The target is a MORN repeat variant from Chitinophagaceae, and the sequence used here may be one domain of a larger protein. Its binding site combines strands and loops bearing charged and aromatic side chains with a lysine-rich segment near the C-terminus. The binder is a helical minibinder of 93 residues. All structures and binding effects described here are computational predictions, not measurements.

Target sequence: MNQLFNLSNLRIPALTVVAMFLFWMNGSAQCKDYTISVKGDTLNCTDMKDMKQGKWIVRYEEVRGEPGYEEEGEFRNGKKEGPWRVYTLMGDVLAIEYYRWGNKHGKQQYFNAMGDMIREESWLAQNPEKPTETIEVYDVNDPKKVYLVEVKLEASSVAHGFWTIYEPGTGKVLRKENFILGKLDDGTGSANGIIKKDPNDPADANTTKKETPKEKVKPKEILDYEKKNAGKKKIKVRTGQTGG

Starting binder: GADDYAGMTLAELFEAIRELAEKYPEYADIIVPNVPGAEAIEEEDRIERMYYYQDLMDETEDALYYDIPEEARPLLVQIYILADEELEELERQ

In silico complex, binder last:
Amino acid sequence: MNQLFNLSNLRIPALTVVAMFLFWMNGSAQCKDYTISVKGDTLNCTDMKDMKQGKWIVRYEEVRGEPGYEEEGEFRNGKKEGPWRVYTLMGDVLAIEYYRWGNKHGKQQYFNAMGDMIREESWLAQNPEKPTETIEVYDVNDPKKVYLVEVKLEASSVAHGFWTIYEPGTGKVLRKENFILGKLDDGTGSANGIIKKDPNDPADANTTKKETPKEKVKPKEILDYEKKNAGKKKIKVRTGQTGG
Amino acid sequence: GADDYAGMTLAELFEAIRELAEKYPEYADIIVPNVPGAEAIEEEDRIERMYYYQDLMDETEDALYYDIPEEARPLLVQIYILADEELEELERQ
Repeated sequence: MNQLFNLSNLRIPALTVVAMFLFWMNGSAQCKDYTISVKGDTLNCTDMKDMKQGKWIVRYEEVRGEPGYEEEGEFRNGKKEGPWRVYTLMGDVLAIEYYRWGNKHGKQQYFNAMGDMIREESWLAQNPEKPTETIEVYDVNDPKKVYLVEVKLEASSVAHGFWTIYEPGTGKVLRKENFILGKLDDGTGSANGIIKKDPNDPADANTTKKETPKEKVKPKEILDYEKKNAGKKKIKVRTGQTGG
Repeated sequence: GADDYAGMTLAELFEAIRELAEKYPEYADIIVPNVPGAEAIEEEDRIERMYYYQDLMDETEDALYYDIPEEARPLLVQIYILADEELEELERQ
């Protein structure tokens, strides 16, 4: 669906328009190398500038006792973009990762070979075209006030948001941590360096503590929705079967 | 509850939540979801649309952590549900 074709911006002679139309109809000629899926779709495209584009399925065989795996997702100009799925060679889902500009962004989900979710991570990728990222912060004294603040990330992608470890088989939360711009939010205020600066902070080590830090609890309404739909398992939908 | 809004489109839900923000202006910033850059997303850009719906789910879930007007809660839940359904549909394509 190419909804953004804007005829008012076309100041090209009619012959040129026809040539451009014929060029669009020959779009498959953009791939220097490619394969065809069982459904007839173009896969594993490398364009004329040697940049990976579109849907890719890559298989890695077992090597030196390390199990093989398969991954699939999309490239945009040589960089991973959007959802990427990792499978065992038997077709079991090991991970569902999200990428933006070649770096992890958003929620990442990891599974054991039995299909149990064991870990969920949240990441924030730095837009390479912008000097800062925009995040939401709240007023410590009035949680109804939310501000948008621009910050520069320490790396191309940093942990940001909840990271959760689950007990395999039961789904019980074993550990849940909140990261703020790459720093663990352990209740000491160090992760809140954007809106909370204390030059007198002893800076100590939050070494030992201790029990896990306090963390936000999911709203009941969201938990109820998730329980109602727990059997629908969209996350375990297999794509790109390896032939198992 | 959220089921009361099950027939509404996302656009209609946004209109309803913006009306509540006029009724409760002290809550407007927290209850009206704001996904920066959303207006620049092209309809055919599947991946950017997937990120939009992820961000919308996060924004609505975050709003529900606060003590907001009870009228806003089912609207935000329904926005969250529709965003999840749209994201699932995009993942299937």

Initially, binder helix 4 runs from target E74 and R76, past Y98 and R100, to P219, while helix 5 lies against target E221, I222 and Y225. Each mutant is compared with the parent sequence, meaning the best design up to that point.

The first mutant combines E26Y and M50L. Binder E26, in helix 2, has no steady target contact, and M50, in helix 4, rests on target P83. Modelled with the target, the mutant is seemingly a weaker binder and is set aside. No reliable pose emerges. Branched leucine may fit P83 less well than flexible methionine, but the two substitutions cannot be separated.

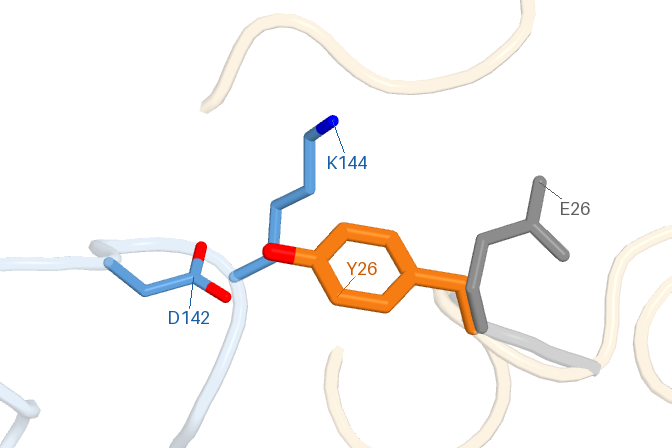
E26Y on the parent's pose near target D142 and K144, with the old side chain gray, the new one orange and target residues blue. The close-ups each come from a single predicted structure, whose polar contacts are dashed; a bond that most other predictions lack is treated as absent in the text.

Y27H and D67H alter helix 2 and the loop after helix 4, where neither original residue touches the target consistently. With both in place, binding is expected to increase greatly, and this mutant becomes the parent sequence. H27 remains without steady contact and H67 only grazes target P213. However, the pose shifts, bringing binder Y66 onto target T212 and binder E88 into a salt bridge with target K233. The gain may come from this repositioning, which the contacts of the two histidines do little to explain.

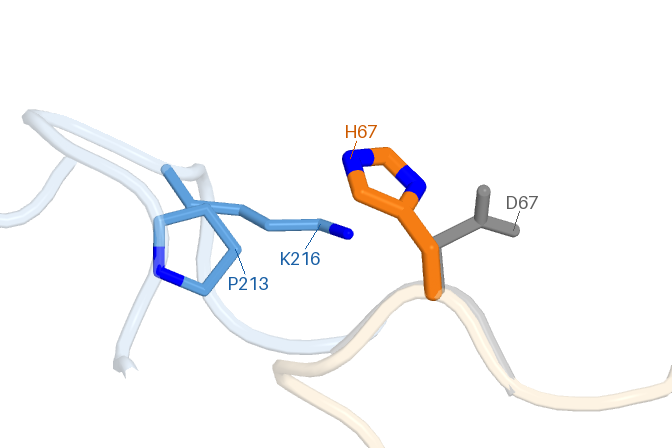
D67H near target P213 and K216, with the old binder laid onto the new pose.

D45N and R46Y replace charged residues at the start of helix 4, where binder D45 forms a salt bridge with target R76 and binder R46 another with target E74. The pair is a large predicted downgrade. The complex cannot be modelled with confidence, plausibly because neutral side chains cannot sustain either ion pair.

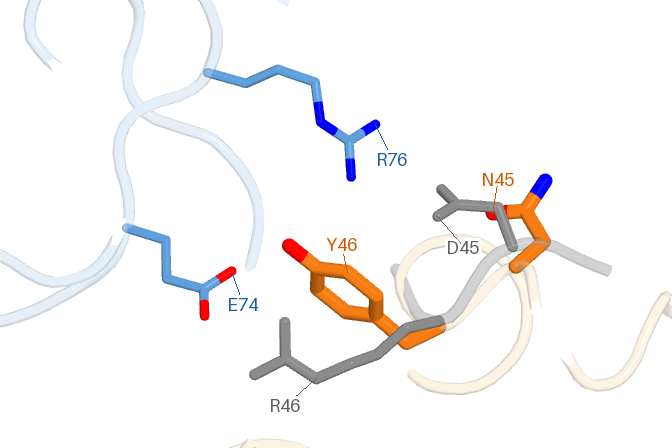
R46Y and D45N on the parent's pose, beside target E74 and R76.

Y80E and L87M both lie in helix 5, with Y80 packed against target I222 and Y225, and L87 against target Y98. This mutant is predicted to bind far more weakly and has no dependable pose. Glutamate would replace an aromatic ring with a charge on a largely nonpolar patch, a likely cost, although L87M may contribute.

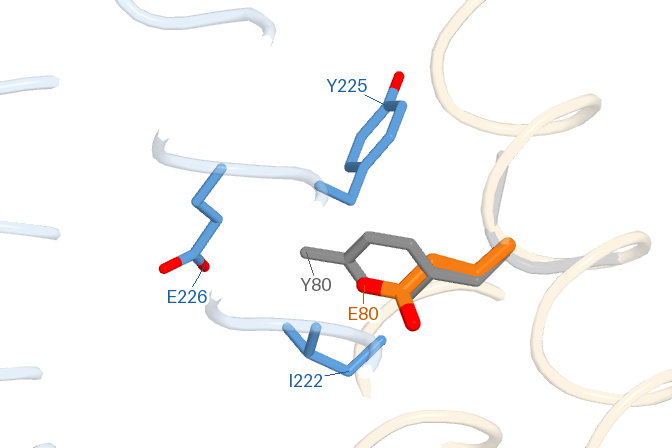
Y80E on the parent's pose, beside target I222, Y225 and E226.

R46V alone changes the binder arginine paired with target E74. Binding is expected to fall steeply relative to the parent sequence, and the placement of the binder becomes uncertain. Valine is short, uncharged and poorly suited to helices. This isolated substitution shows that the model depends on R46, probably for its reach and positive charge.

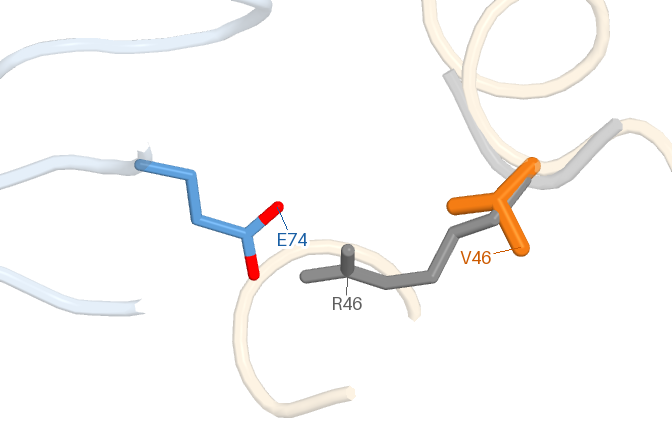
R46V on the parent's pose, beside target E74.

I47S changes a helix 4 residue that packs on target E81, while H67D restores aspartate at the loop position brushing target P213. Together they represent a major loss of computed binding, with no well-defined complex. Serine offers little packing surface, and the reversion may undo part of the earlier gain.

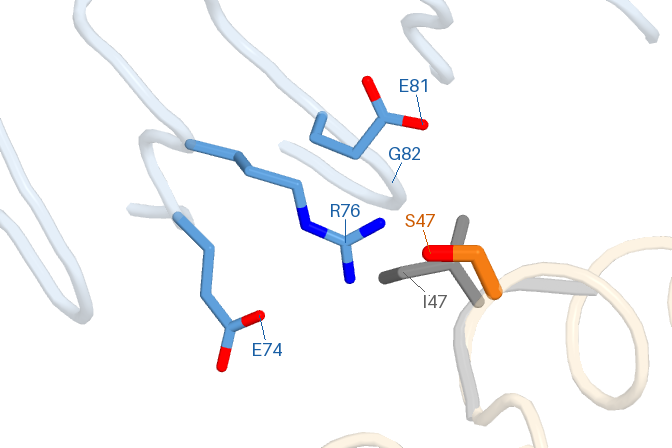
I47S on the parent's pose, near target E74, R76, E81 and G82.

D29S affects a helix 2 residue without steady target contact, and the accompanying R46E again replaces the partner of target E74. In the model, the mutant appears to be a much weaker binder and finds no convincing pose. A glutamate facing E74 would turn attraction into repulsion, consistent with the other replacements of R46.

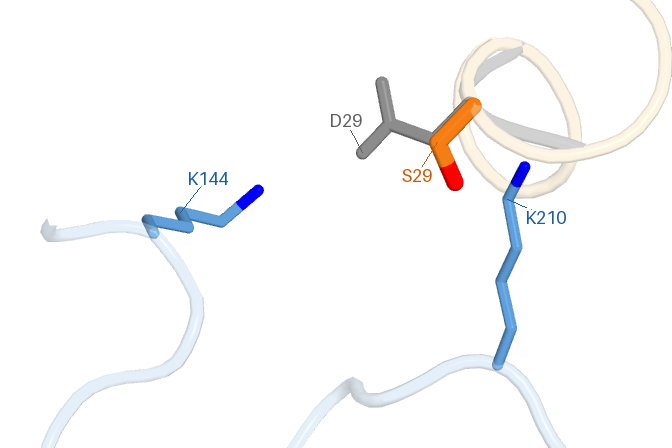
D29S on the parent's pose, near target K144 and K210.

Y65R and V77T are tested together. Binder Y65, at the end of helix 4, hydrogen-bonds to target Y166 and packs on V173, K218 and P219, while binder V77 in helix 5 contacts target E221. Binding is expected to decrease sharply. In a shifted pose, T77 still touches E221, and R65 gains a salt bridge to target E136 and a backbone hydrogen bond with E215, but sits near the like-charged K214. Binder E48 trades target R100 for R76, and binder Q54 and D58 lose target K107. The new ion pairs apparently do not make up for these losses and that of the ring.

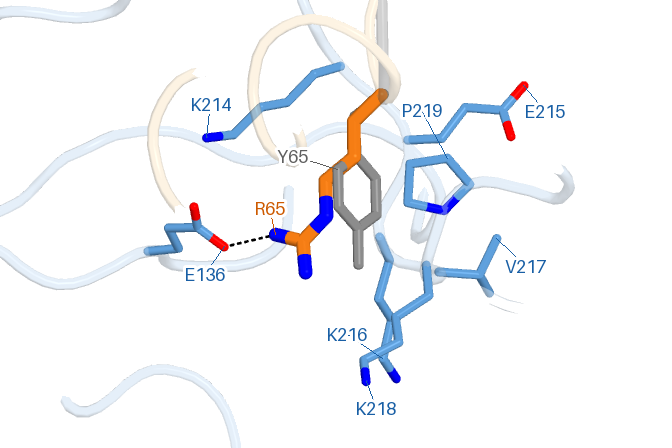
Y65R with the old binder laid onto the new pose, near target E136 and residues K214 to P219.

E48P and L64Q alter opposite ends of helix 4, where E48 pairs with target R100 and L64 packs on target P219 and I222. The combination is a severe predicted setback and leaves the pose unresolved. Either could be responsible, since proline removes a charge and may distort the helix, while glutamine makes a hydrophobic contact polar.

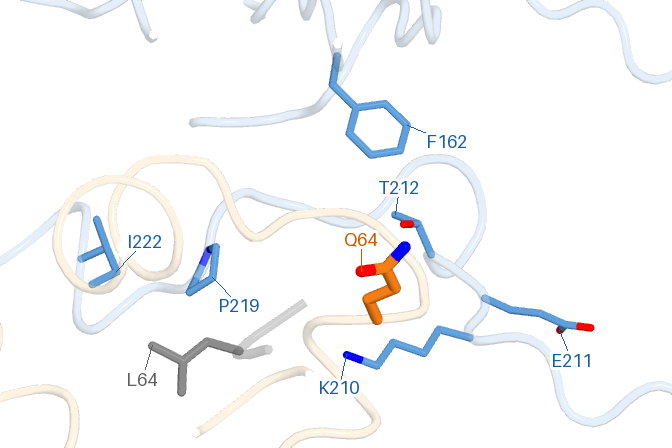
L64Q on the parent's pose, near target F162, T212, P219 and I222.

The next mutant carries E61Q and Y65K. Binder E61, in helix 4, forms salt bridges with target K107 and K218 and touches I222, though it also lies near the acidic E120 and E226. Y65 sits on target V173, K218 and P219. The modelled mutant seems a far weaker binder, without a trustworthy pose. Removing an acid and adding a lysine probably both suit this lysine-rich surface poorly.

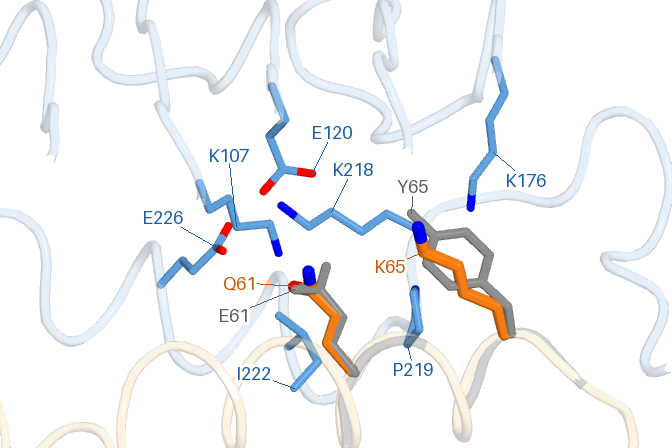
Y65K and E61Q on the parent's pose, near target K107, E120, K218, P219 and E226.

Y65Q replaces the same tyrosine, and Y80F removes the hydroxyl from the binder ring lying on target I222 and Y225. Predicted binding drops substantially. F80 retains both packing partners, whereas Q65 packs only on target P219 and makes a backbone hydrogen bond with E215. The pose shifts, breaking the contacts of binder Y66 with target T212 and binder E88 with target K233. Reduced packing at position 65 is the likelier cause, though it is not isolated.

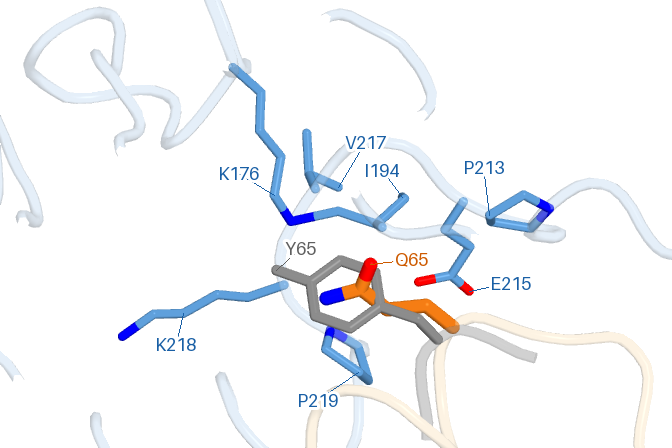
Y65Q near target P213, E215, V217, K218 and P219.

D45E lengthens the binder acid paired with target R76, and Y65M replaces the ring on target V173, K218 and P219. These amount to a large downgrade in the prediction, which yields no secure pose. Charge at position 45 and hydrophobicity at position 65 are preserved, so side-chain length or shape may matter as well.

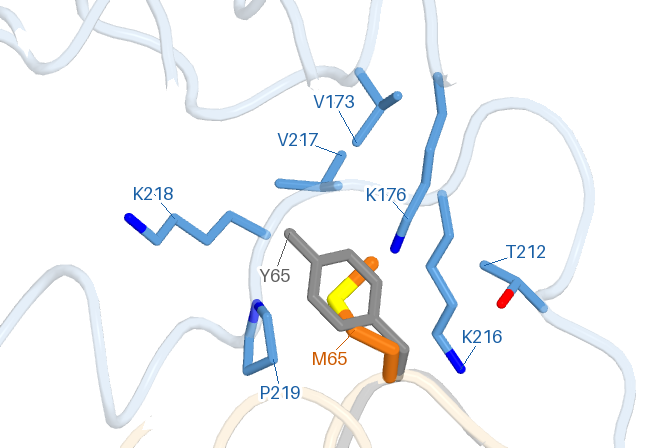
Y65M on the parent's pose, near target V173, K176, V217, K218 and P219.

Y51H changes a helix 4 residue that packs on target Y98, R100 and H105 and hydrogen-bonds to the backbone of Y99. The modelled variant is seemingly a stronger binder and becomes the parent sequence. H51 keeps the packing on Y98 and R100 and forms hydrogen bonds with target E81 and Y98. Binder I47 gains target E74, binder E48 pairs with target R76, and the M50 backbone bonds to target Y98, although binder Q54 and D58 lose their bonds to target K107. The smaller ring, able to both donate and accept hydrogen bonds, likely fits this polar spot better.

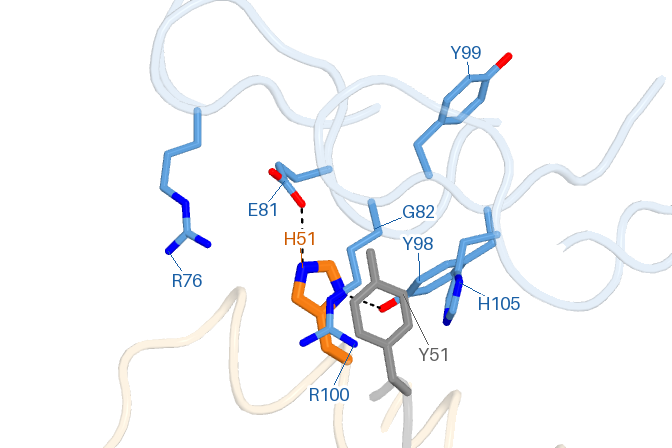
Y51H among target R76, E81, G82, Y98, Y99, R100 and H105.

Q54E, one turn farther along helix 4, changes a residue packed against target Y98. Binding is expected to decline markedly, and no credible pose is obtained. Because the two side chains are similar in shape, the added charge or lost hydrogen-bond donor is probably responsible, perhaps because a carboxylate is costly to bury against the ring.

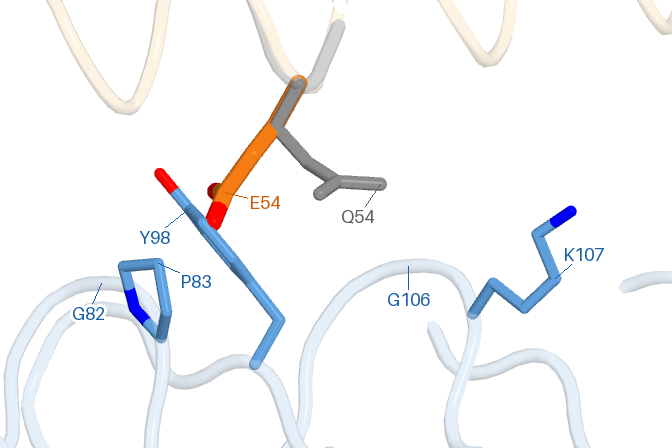
Q54E on the parent's pose, near target P83, Y98, G106 and K107.

D58E and E88D change the lengths of two binder acids. D58, in helix 4, only skims target G106 and K107, and E88, in helix 5, pairs with target K233. The pair is a predicted upgrade and is carried forward. E58 packs on G106 and hydrogen-bonds to the K107 backbone, D88 keeps the salt bridge, and binder E91 gains contacts with target V237 and R238. The longer reach at position 58 is a plausible benefit, but neither substitution is tested alone.

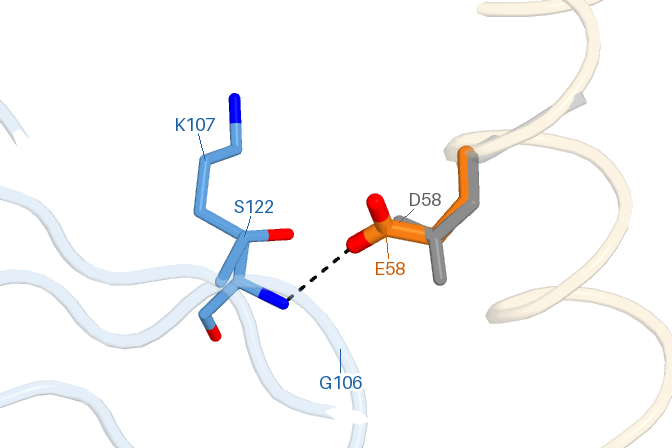
D58E beside target G106, K107 and S122.

E26D shortens a binder residue with no steady contact, and Y66F alters the loop tyrosine lying on target T212, P213 and K214. The mutant is modelled as a much weaker binder and cannot be placed reliably. Since phenylalanine keeps the ring, the parent's contacts do not explain a loss of this size.

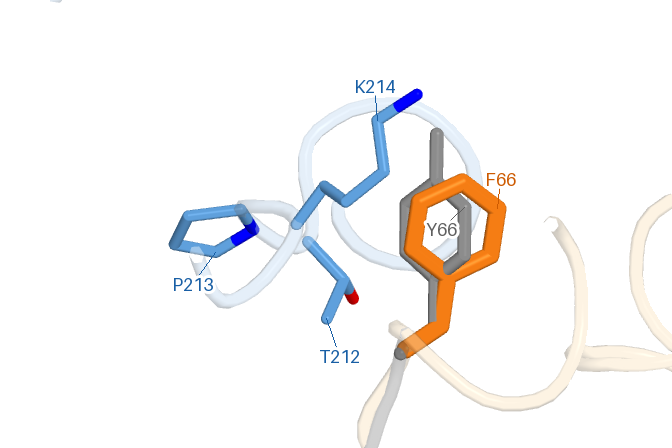
Y66F on the parent's pose, beside target T212, P213 and K214.

M50L is paired with D55N in helix 4. M50 packs on target P83 and bonds to Y98 through its backbone, while D55 forms a salt bridge with target R100 and a hydrogen bond with H105. Binding is expected to decrease greatly, and the pose is again indeterminate. Asparagine would forfeit the salt bridge, and leucine, present in the first mutant too, may add to the loss.

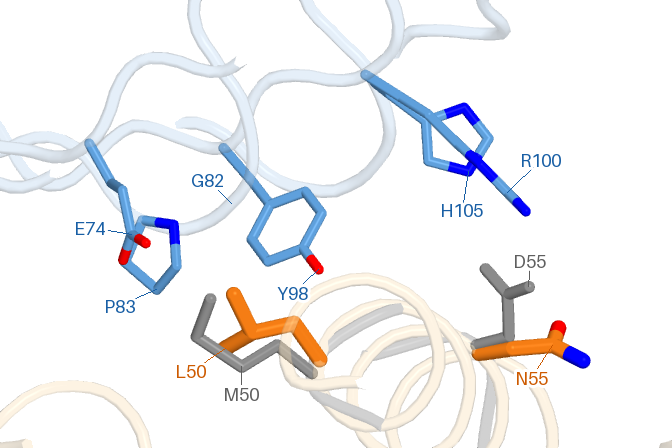
D55N and M50L on the parent's pose, near target P83, Y98, R100 and H105.

The best design overall carries Y27H, Y51H, D58E, D67H and E88D. It is predicted to bind far better than the starting binder, with a confidently modelled interface.

Final binder: GADDYAGMTLAELFEAIRELAEKYPEHADIIVPNVPGAEAIEEEDRIERMHYYQDLMEETEDALYYHIPEEARPLLVQIYILADEELDELERQ

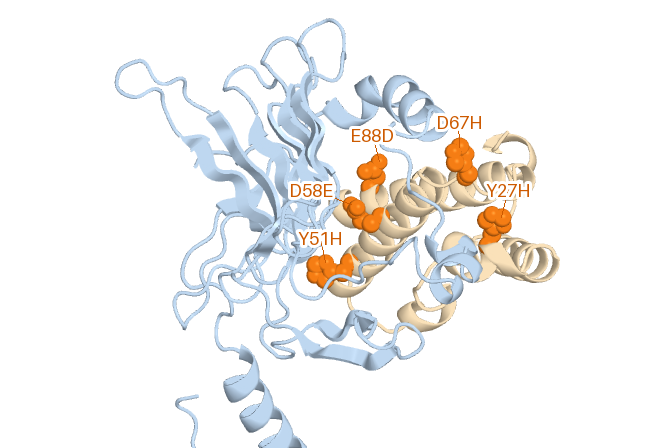
The final complex, with the target pale blue, the binder pale orange and side chains that differ from the start shown as orange spheres.

The predictions favor a binder that matches charges along helix 4. Target E74 calls for a long cation at binder position 46, while target R76, R100 and K107 are met by the acids D45, E48, D55, E58 and E61. Around target Y98, the model prefers histidine to tyrosine at binder position 51 and neutral glutamine to glutamate at 54, with I47 and M50 packing nearby.

On the target segment from T212 to Y225, the predictions favor aromatic and nonpolar packing from binder L64, Y65, Y66 and Y80, with H67 hydrogen-bonding to target E215. Binder R73 pairs with target E221, and binder D84 and D88 with target K233. Single substitutions support the preferences at 46, 51 and 54, while the others rest on paired substitutions or contacts alone. The changes to avoid are neutralizing or reversing paired charges, placing polar groups on packing surfaces, adding proline to helix 4 and removing the ring at position 65.